# Fitting a minibinder to a Flavobacterium nuclear transport factor 2 family protein

The surface this binder covers has two parts. One is a helical stretch of the target, with methionine, leucine and alanine exposed beside glutamates. The other is a neighboring set of strands, where aromatic and aliphatic side chains mix with polar and charged ones. The target is a nuclear transport factor 2 family protein from Flavobacterium, and the 83-residue minibinder meets it mainly through its first strand and first helix.

Target sequence: MKKIALVFICCITLVLNAQEDKAIERDIKATITTFFEGLHTADTLKIQLVCSDDIIIQSVIKPQGENQFKRIVTSKEMFYELINAIPKDAEIEERLLDYKIQVDGGMAHVWTPYEFYMRNELVHTGVNSFQLFKSNKGWKIIYLLDTRHKIELQ

Starting binder sequence: MKRRLRLTIYFPQTDDGKDYLVVIVYVDDDDDPDDLEKIIKAILSFLSWFFDDDTTITVNVYSDDDDEDEKKVVVVVVYKYRR

Folding the sequences together gives this model.
Amino acid sequence: MKKIALVFICCITLVLNAQEDKAIERDIKATITTFFEGLHTADTLKIQLVCSDDIIIQSVIKPQGENQFKRIVTSKEMFYELINAIPKDAEIEERLLDYKIQVDGGMAHVWTPYEFYMRNELVHTGVNSFQLFKSNKGWKIIYLLDTRHKIELQ
Amino acid sequence: MKRRLRLTIYFPQTDDGKDYLVVIVYVDDDDDPDDLEKIIKAILSFLSWFFDDDTTITVNVYSDDDDEDEKKVVVVVVYKYRR
Repeated sequence: MKKIALVFICCITLVLNAQEDKAIERDIKATITTFFEGLHTADTLKIQLVCSDDIIIQSVIKPQGENQFKRIVTSKEMFYELINAIPKDAEIEERLLDYKIQVDGGMAHVWTPYEFYMRNELVHTGVNSFQLFKSNKGWKIIYLLDTRHKIELQ
Repeated sequence: MKRRLRLTIYFPQTDDGKDYLVVIVYVDDDDDPDDLEKIIKAILSFLSWFFDDDTTITVNVYSDDDDEDEKKVVVVVVYKYRR
């Protein structure tokens, strides 16, 4: 009786821990989902709900005809102004192909390979690298770095 | 610096066989030249979301230097030939 009860209690504890980990990952994915919902509808208020006030935004690109990568720093103000100005008839959609999530307490990293579409035509691909912080108001994106790759023809 | 930027993005409808995207940015006259360069770079990086390698990009900067409260206007025109 006591040994069976101990095993049962241990199993319950393992299940509860696994459910907490899944909940954390679900909340992180929801943060990323909200960010892209805002992007796709040009809704910067929605984006700001899931970004820190001091978010850092950068891109790594390789311009055509150049042998070097370049790093582009976009201020928060410019980022929001550009998104807010996207015309609705652009019909942009960034499709995430995967979520690779790493969590350590109040820090998370998310690696999302993506395809970017405009009017249902593939324009480019790349990867997003998100750094997140768990605030008292939920997970916030504090750093977004992306790459962009042109569609290559062989 | 907490500046208010005004920008407009258009997809003009044309009959010349080109698909256009136009970005217009209004920037204060007191802007640091390095800030203007950063604004242009951010616009160009953003435009790479919409266009591939076959695009033509022009950047024009206009200023009205007769007024102390004058703004600079950056006009970026991107186009490619319609398939």

Every structure and effect described here comes from a computed prediction of the interface, and none is measured.

## Step 1: Ala42→Gln and Ser45→Asn

Swapping in Ala42→Gln and Ser45→Asn is predicted to make a stronger binder. Both sit on the binder's helix. Where alanine only grazes the target, Gln42 lies against target Thr74 and Met78 and hydrogen bonds to the backbone of Ser75. Asn45 keeps serine's contacts with target Ile72 and Arg148 and adds a hydrogen bond to Ser59. The longer amides seem to reach partners that were out of range, though their contributions cannot be separated. Both enter the running best.

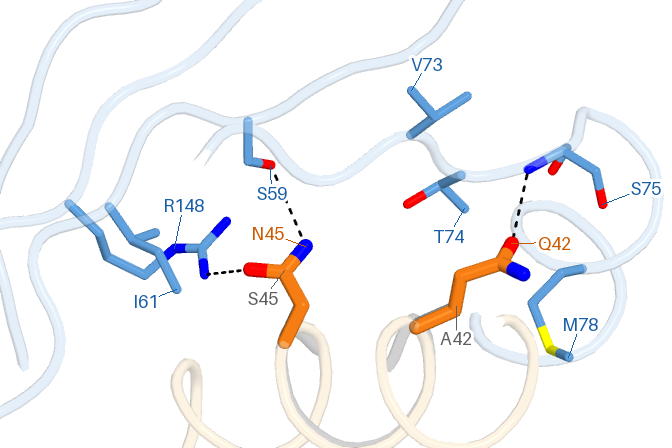
Ser45→Asn and Ala42→Gln, with old side chains in gray, new ones in orange, and target residues including Ser59, Ser75, Met78 and Arg148 in blue. Each close-up shows one of several predicted models, with close polar atoms joined by dashes; a bond that most other predictions lack is treated as absent in the text.

## Step 2: Ile9→Met, Leu44→Val and Val77→Lys

In the prediction, Ile9→Met, Leu44→Val and Val77→Lys together appear neutral. On the first strand, Met9 retains target Ala85 and Pro87 and adds Leu82, while the other two positions stay off the interface. The binder shifts, picking up some contacts but losing the hydrogen bonds from its Gln42 to target Ser75 and from its Asn45 side chain to target Arg148. Gains and losses may cancel, and the running best is unchanged.

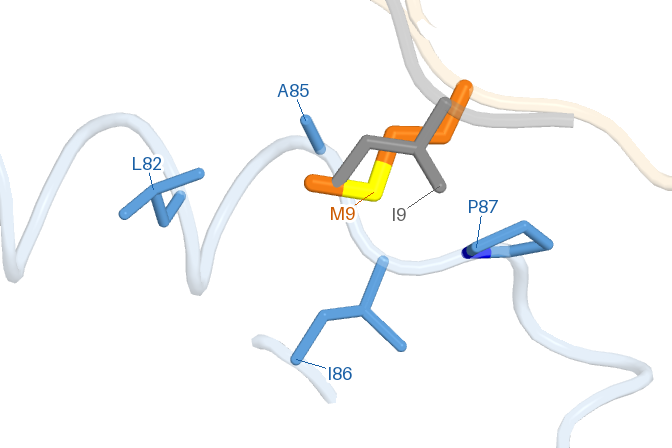
Ile9→Met beside target Leu82, Ala85, Ile86 and Pro87.

## Step 3: Arg4→Leu

With Arg4→Leu, the predicted affinity rises. Arginine in this loop near the binder's N-terminus has no lasting partner, whereas leucine rests against target Glu81, plausibly along the nonpolar part of its side chain. The gain comes even though binder Leu5 lets go of target Met78 and binder Leu7 of target Glu81. Leu4 is carried forward.

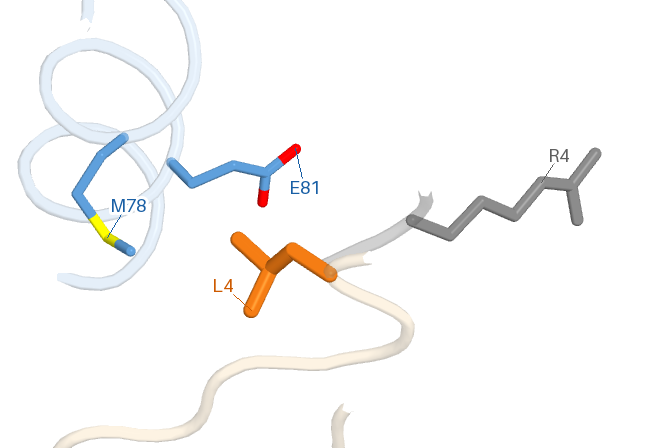
Arg4→Leu beside target Met78 and Glu81.

## Step 4: Ile39→Phe, Gln42→Ser and Asn45→Gln

For Ile39→Phe, Gln42→Ser and Asn45→Gln, the computed verdict on binding is strongly unfavorable. In the running best, these helix positions engage target Met78, Ser75, Ser59 and Arg148, among others. The variant cannot be placed reliably on the target, so its contacts are unknown. Changing side-chain length all along one helix face could spoil the fit, but no single substitution can be blamed. None is kept.

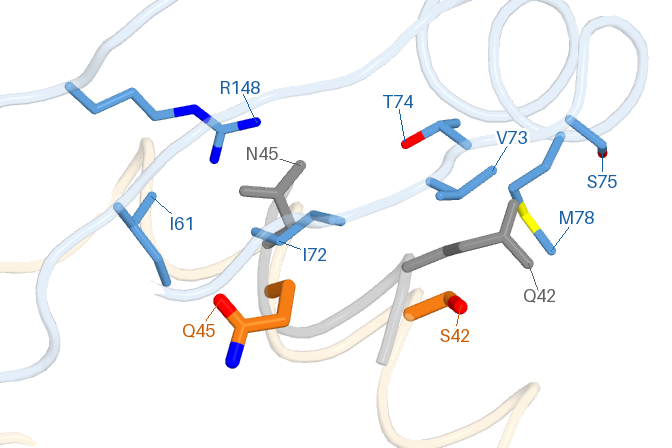
Asn45→Gln and Gln42→Ser with target Ile72, Thr74, Ser75, Met78 and Arg148.

## Step 5: Leu7→Val, Ile9→Met and Gln13→Lys

Leu7→Val, Ile9→Met and Gln13→Lys register as a predicted gain in affinity. On the first strand, Val7 trades target Leu82 for Glu81 and Ala85, and Met9 covers Ala85 and Pro87 as isoleucine does. Lys13, in a loop, stays clear of the target. Binder Phe11 also reaches target Asp89, and binder Phe46 target Ile83. Valine suits a strand and may seat this one better, but it is not tested alone, and Met9 has already appeared in a neutral combination. All three are kept.

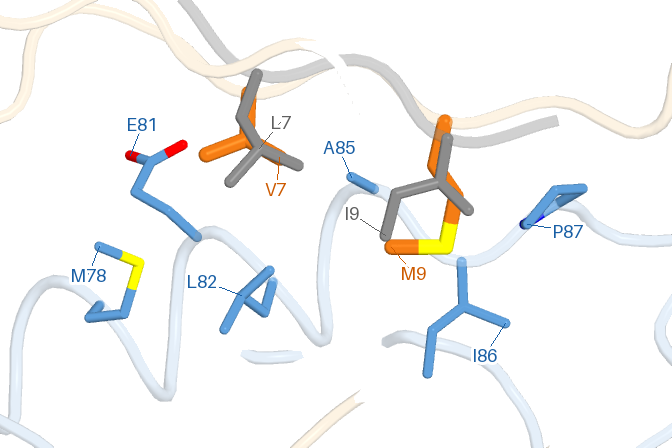
Ile9→Met and Leu7→Val along target Glu81, Leu82, Ala85 and Pro87.

## Step 6: Phe50→Leu

Phe50→Leu probably makes a better binder, as modelled. Phenylalanine at this helix position touches target Ile86, Ile92 and Met118; leucine keeps Met118 and turns to Phe116. Next door, binder Trp49 now reaches target Ile92 and hydrogen bonds to Glu94, which suggests that the smaller residue gives the indole room to settle. Binder Phe46 and Asp53 lose some contacts, but Leu50 joins the running best.

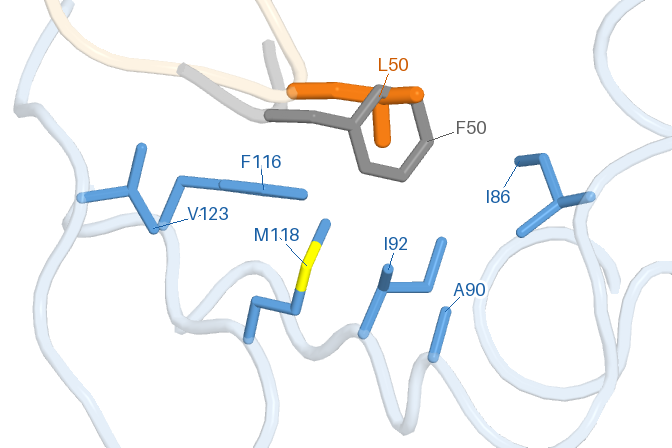
Phe50→Leu among target Ile86, Ile92, Phe116 and Met118.

## Step 7: Thr8→Lys and Trp49→Asn

Introducing Thr8→Lys and Trp49→Asn is expected to leave a much weaker binder. From the helix, Trp49 lies among target Leu39, Ile92, Phe116, His124 and Arg148. Asparagine hydrogen bonds to His124 and Arg148 but gives up the hydrophobic residues and the bond to Glu94. Strand position 8 only brushes target Ala85 either way. Emptying the tryptophan's pocket is the likelier cause, although the lysine may contribute. Both are dropped.

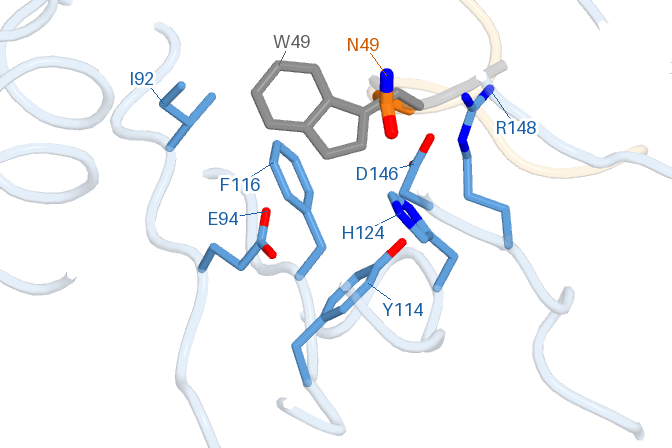
Trp49→Asn with target Ile92, Glu94, Phe116, His124 and Arg148.

## Step 8: Leu4→Lys and Trp49→Gln

By the calculation, Leu4→Lys with Trp49→Gln appears to compromise binding. Leu4 by now touches target Met78 and Glu81, and lysine holds neither, despite a charge that might suit the glutamate. Gln49 stays with target His124 and Arg148 but loses Leu39, Ile92, Phe116 and Glu94. Both substitutions remove nonpolar contact, so either could account for the decline, and neither is retained.

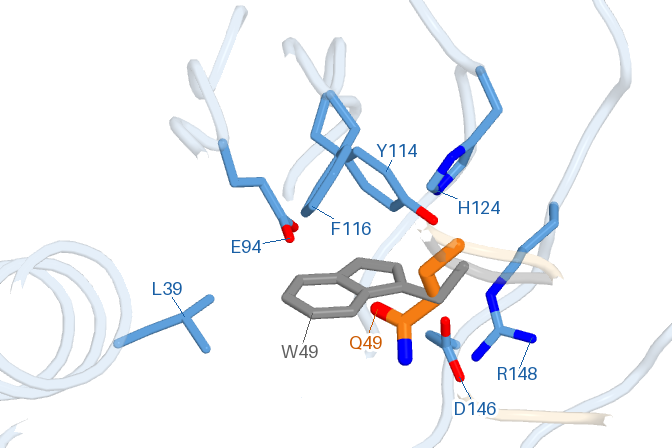
Trp49→Gln with target Leu39, Glu94, Phe116, His124 and Arg148.

## Step 9: Pro12→Thr

With Pro12→Thr, the modelled affinity falls. Neither side chain holds onto the target from this loop. Elsewhere, binder Leu21 gains target Pro87 and binder Asp53 forms a salt bridge to target Lys150, so the contacts do not explain the loss. Proline may stiffen the loop that presents binder Phe11, and it stays in the running best.

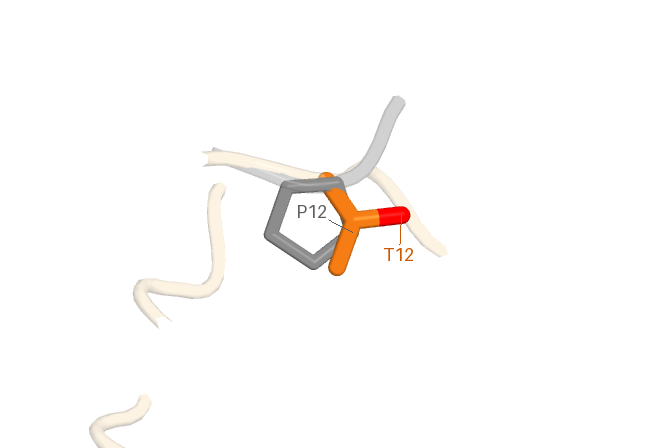
Pro12→Thr, with no target residue near enough to draw.

## Step 10: Leu5→Pro and Tyr81→Pro

For Leu5→Pro and Tyr81→Pro, the predicted effect on binding is favorable. Leu5 has no stable partner, but Pro5 sits against target Glu77 and Met78. Binder Leu4 moves from target Met78 and Glu81 to Glu77, and binder Val7 adds target Leu82. Binder loop position 81 is off the interface before and after. A stiffer N-terminal loop fitted to the target helix is a reasonable reading, though the credit belongs to the pair. Both are carried forward.

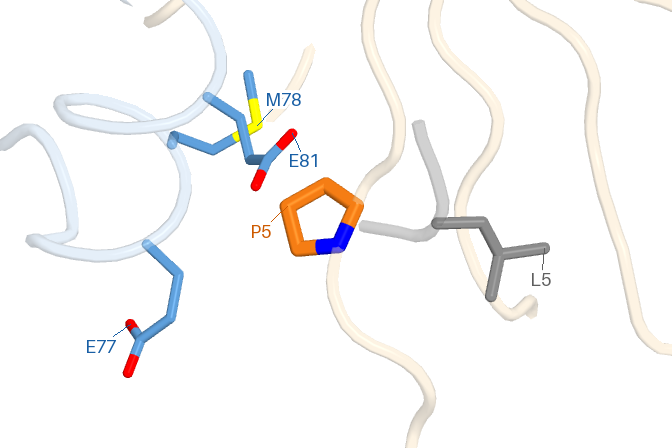
Leu5→Pro beside target Glu77, Met78 and Glu81.

## Step 11: Lys41→Asp

Lys41→Asp comes up as making little difference to predicted affinity. Lysine on the binder's helix skims target Ile72; aspartate meets it more fully and forms a salt bridge with target Lys70. Meanwhile, binder Ile39 loses target Met78. That loss may offset the new pairing, or the salt bridge may be worth little in competition with water. The running best keeps Lys41.

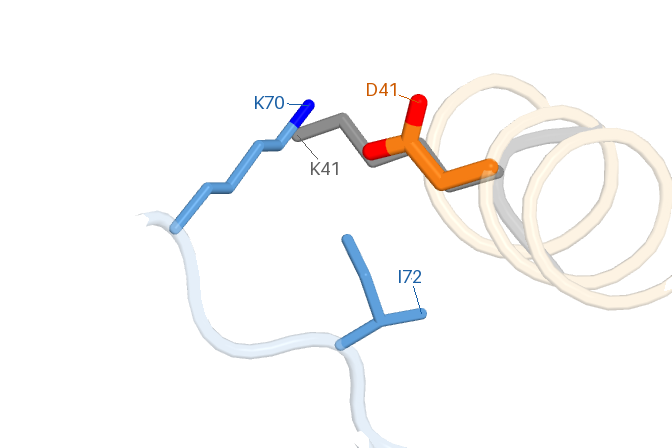
Lys41→Asp beside target Lys70 and Ile72.

## Step 12: Phe11→Leu, Gln42→Asn and Arg82→Trp

Phe11→Leu, Gln42→Asn and Arg82→Trp probably give a far worse binder, as computed. In its loop, Leu11 keeps target Pro87 and Asp89 but loses Ala90 and Arg119. The shorter Asn42 hydrogen bonds to the backbone of target Val73 instead of Ser75. Near the binder's C-terminus, Arg82 hardly reaches target Glu121, whereas Trp82 covers target Ala90, Met118 and Arg119, partly where Phe11 was. Binder Leu4 also loses target Glu77. The new aromatic contact does not rescue the combination, and the fault could lie with any of the three. All are discarded.

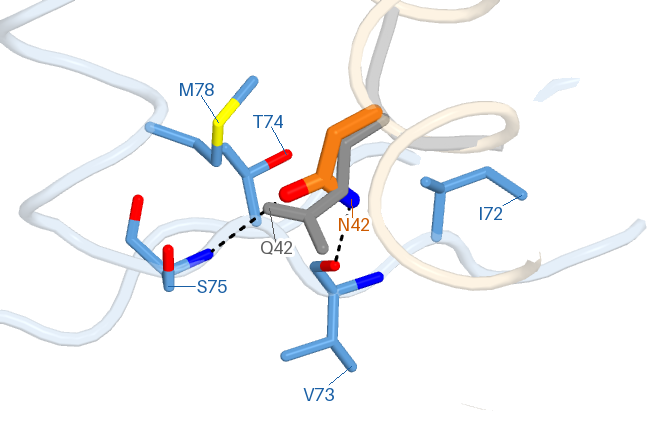
Gln42→Asn with target Val73, Thr74, Ser75 and Met78.

## Step 13: Tyr10→Glu and Val78→Ile

Putting in Tyr10→Glu and Val78→Ile is predicted to leave an about equally good binder. Position 10, on the first strand, only grazes target Pro87 with either side chain, and position 78, on the fourth, makes no lasting contact. Even exchanging a ring for a charge seems tolerated this far to the side of the interface. The running best stands.

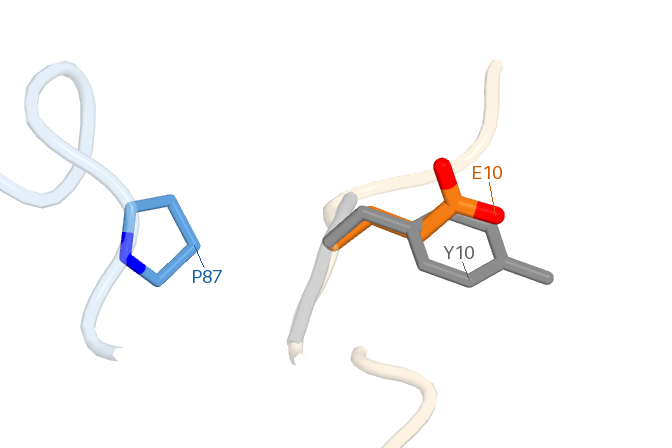
Tyr10→Glu near target Pro87.

## Step 14: Ser63→Ala and Lys80→Phe

In the model, Ser63→Ala with Lys80→Phe appears to compromise binding severely. Neither position, on the binder's third strand and final loop respectively, engages the target before or after. Binder Pro5 loses target Glu77, while binder Val7 gains a backbone hydrogen bond to target Glu81 and binder Phe46 reaches target Ile83. These small changes do not account for so large a drop; an effect on the binder's own fold is possible. Neither substitution is kept.

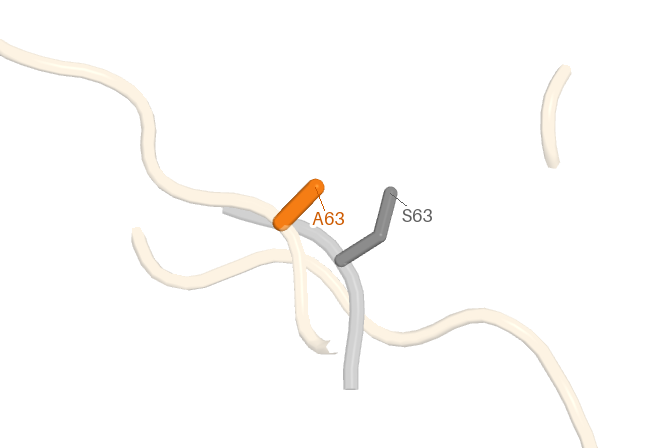
Ser63→Ala, with no target residue close enough to show.

## Step 15: Trp49→Asn

With Trp49→Asn alone, the expected affinity falls. Asparagine again holds target His124 and Arg148 while losing Leu39, Ile92, Phe116 and the hydrogen bond to Glu94, and binder Ile39 slips off target Met78. This step isolates position 49 and supports the inference that a small amide cannot replace the indole's broad nonpolar surface. The loss is milder than in step 7, but that variant had both Lys8 and a different background. Trp49 stays.

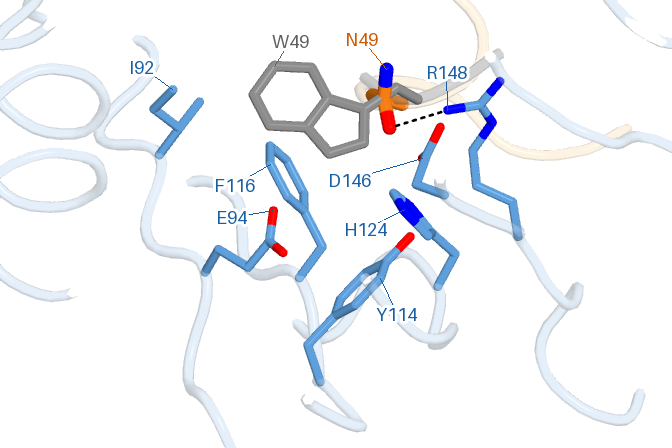
Trp49→Asn among target Ile92, Glu94, Phe116, His124 and Arg148.

## Step 16: Asp52→Lys

On Asp52→Lys, the computed binding verdict is neutral. Aspartate in the loop after the binder's helix scarcely meets target Val123. Lysine lies along both Val123 and Glu121 and forms a salt bridge with the glutamate. As in step 11, a complementary charge at the rim brings no clear benefit, perhaps because shedding water and fixing a flexible side chain cost what the pair gains. Asp52 remains.

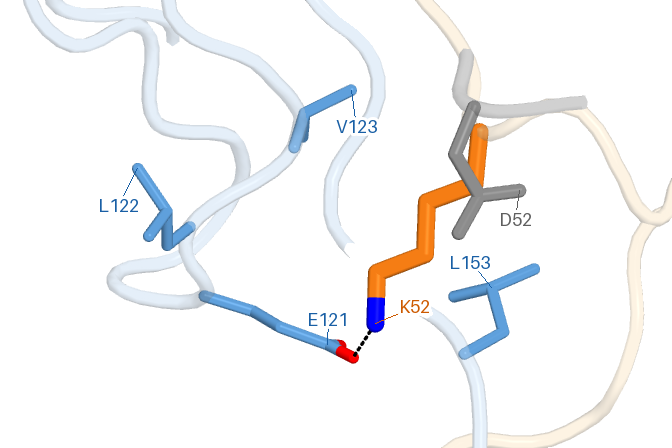
Asp52→Lys near target Glu121, Leu122 and Val123.

## Step 17: Ile39→Trp

Ile39→Trp registers as a large predicted loss of affinity. Both side chains reach from the helix to target Met78, so the extra bulk finds no new partner. Around it the interface rearranges: some contacts form, but binder Pro5, Val7 and Met9 lose target Glu77, Ala85 and Leu82, respectively. The indole probably crowds this spot and disturbs the first strand. Ile39 is retained.

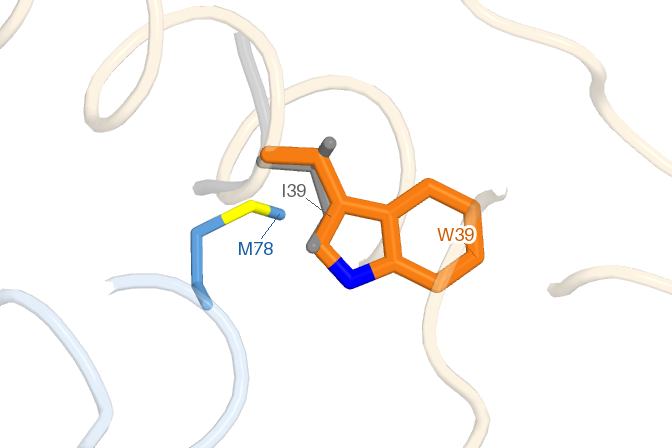
Ile39→Trp beside target Met78.

## The final design and what the target wants

The overall best is the design from step 10, which is predicted to bind far better than the start. It carries Arg4→Leu, Leu5→Pro, Leu7→Val, Ile9→Met, Gln13→Lys, Ala42→Gln, Ser45→Asn, Phe50→Leu and Tyr81→Pro.

Final binder sequence: MKRLPRVTMYFPKTDDGKDYLVVIVYVDDDDDPDDLEKIIKQILNFLSWLFDDDTTITVNVYSDDDDEDEKKVVVVVVYKPRR

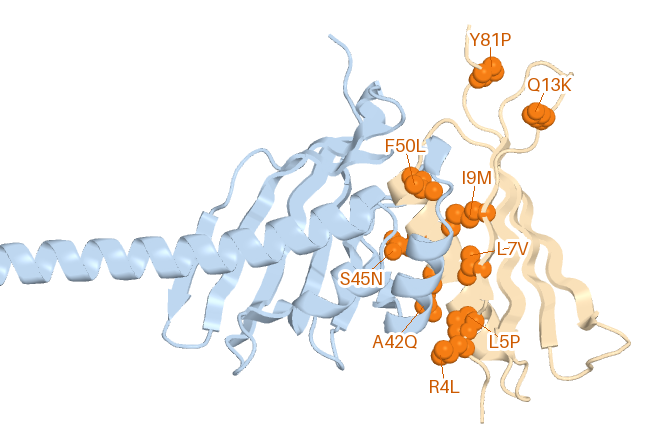
The whole final complex, with the target in pale blue, the binder in pale orange and side chains that differ from the start as orange spheres.

Against the target's strands, the predictions favor tryptophan at binder position 49, filling the pocket by target Leu39, Ile92 and Phe116 and hydrogen bonding to Glu94, with leucine preferred to phenylalanine beside it at 50. They also favor the pair Gln42 and Asn45, whose amides reach target Ser75, Ser59 and Arg148.

Along the target's helical stretch, from Glu77 to Ala90, they favor nonpolar binder side chains: Leu4, Pro5, Val7 and Met9, with a compact Ile39 against target Met78. Binder Phe11 and Phe46 complete this surface, though neither is tested alone, and Pro12 is worth keeping despite making no steady contact.

The predictions argue against polar amides at 49 and a bulky ring at 39, and they give no clear reward for the salt bridges added at 41 and 52. Positions away from the interface also need care, since changing 63 and 80 together carries a large computed cost.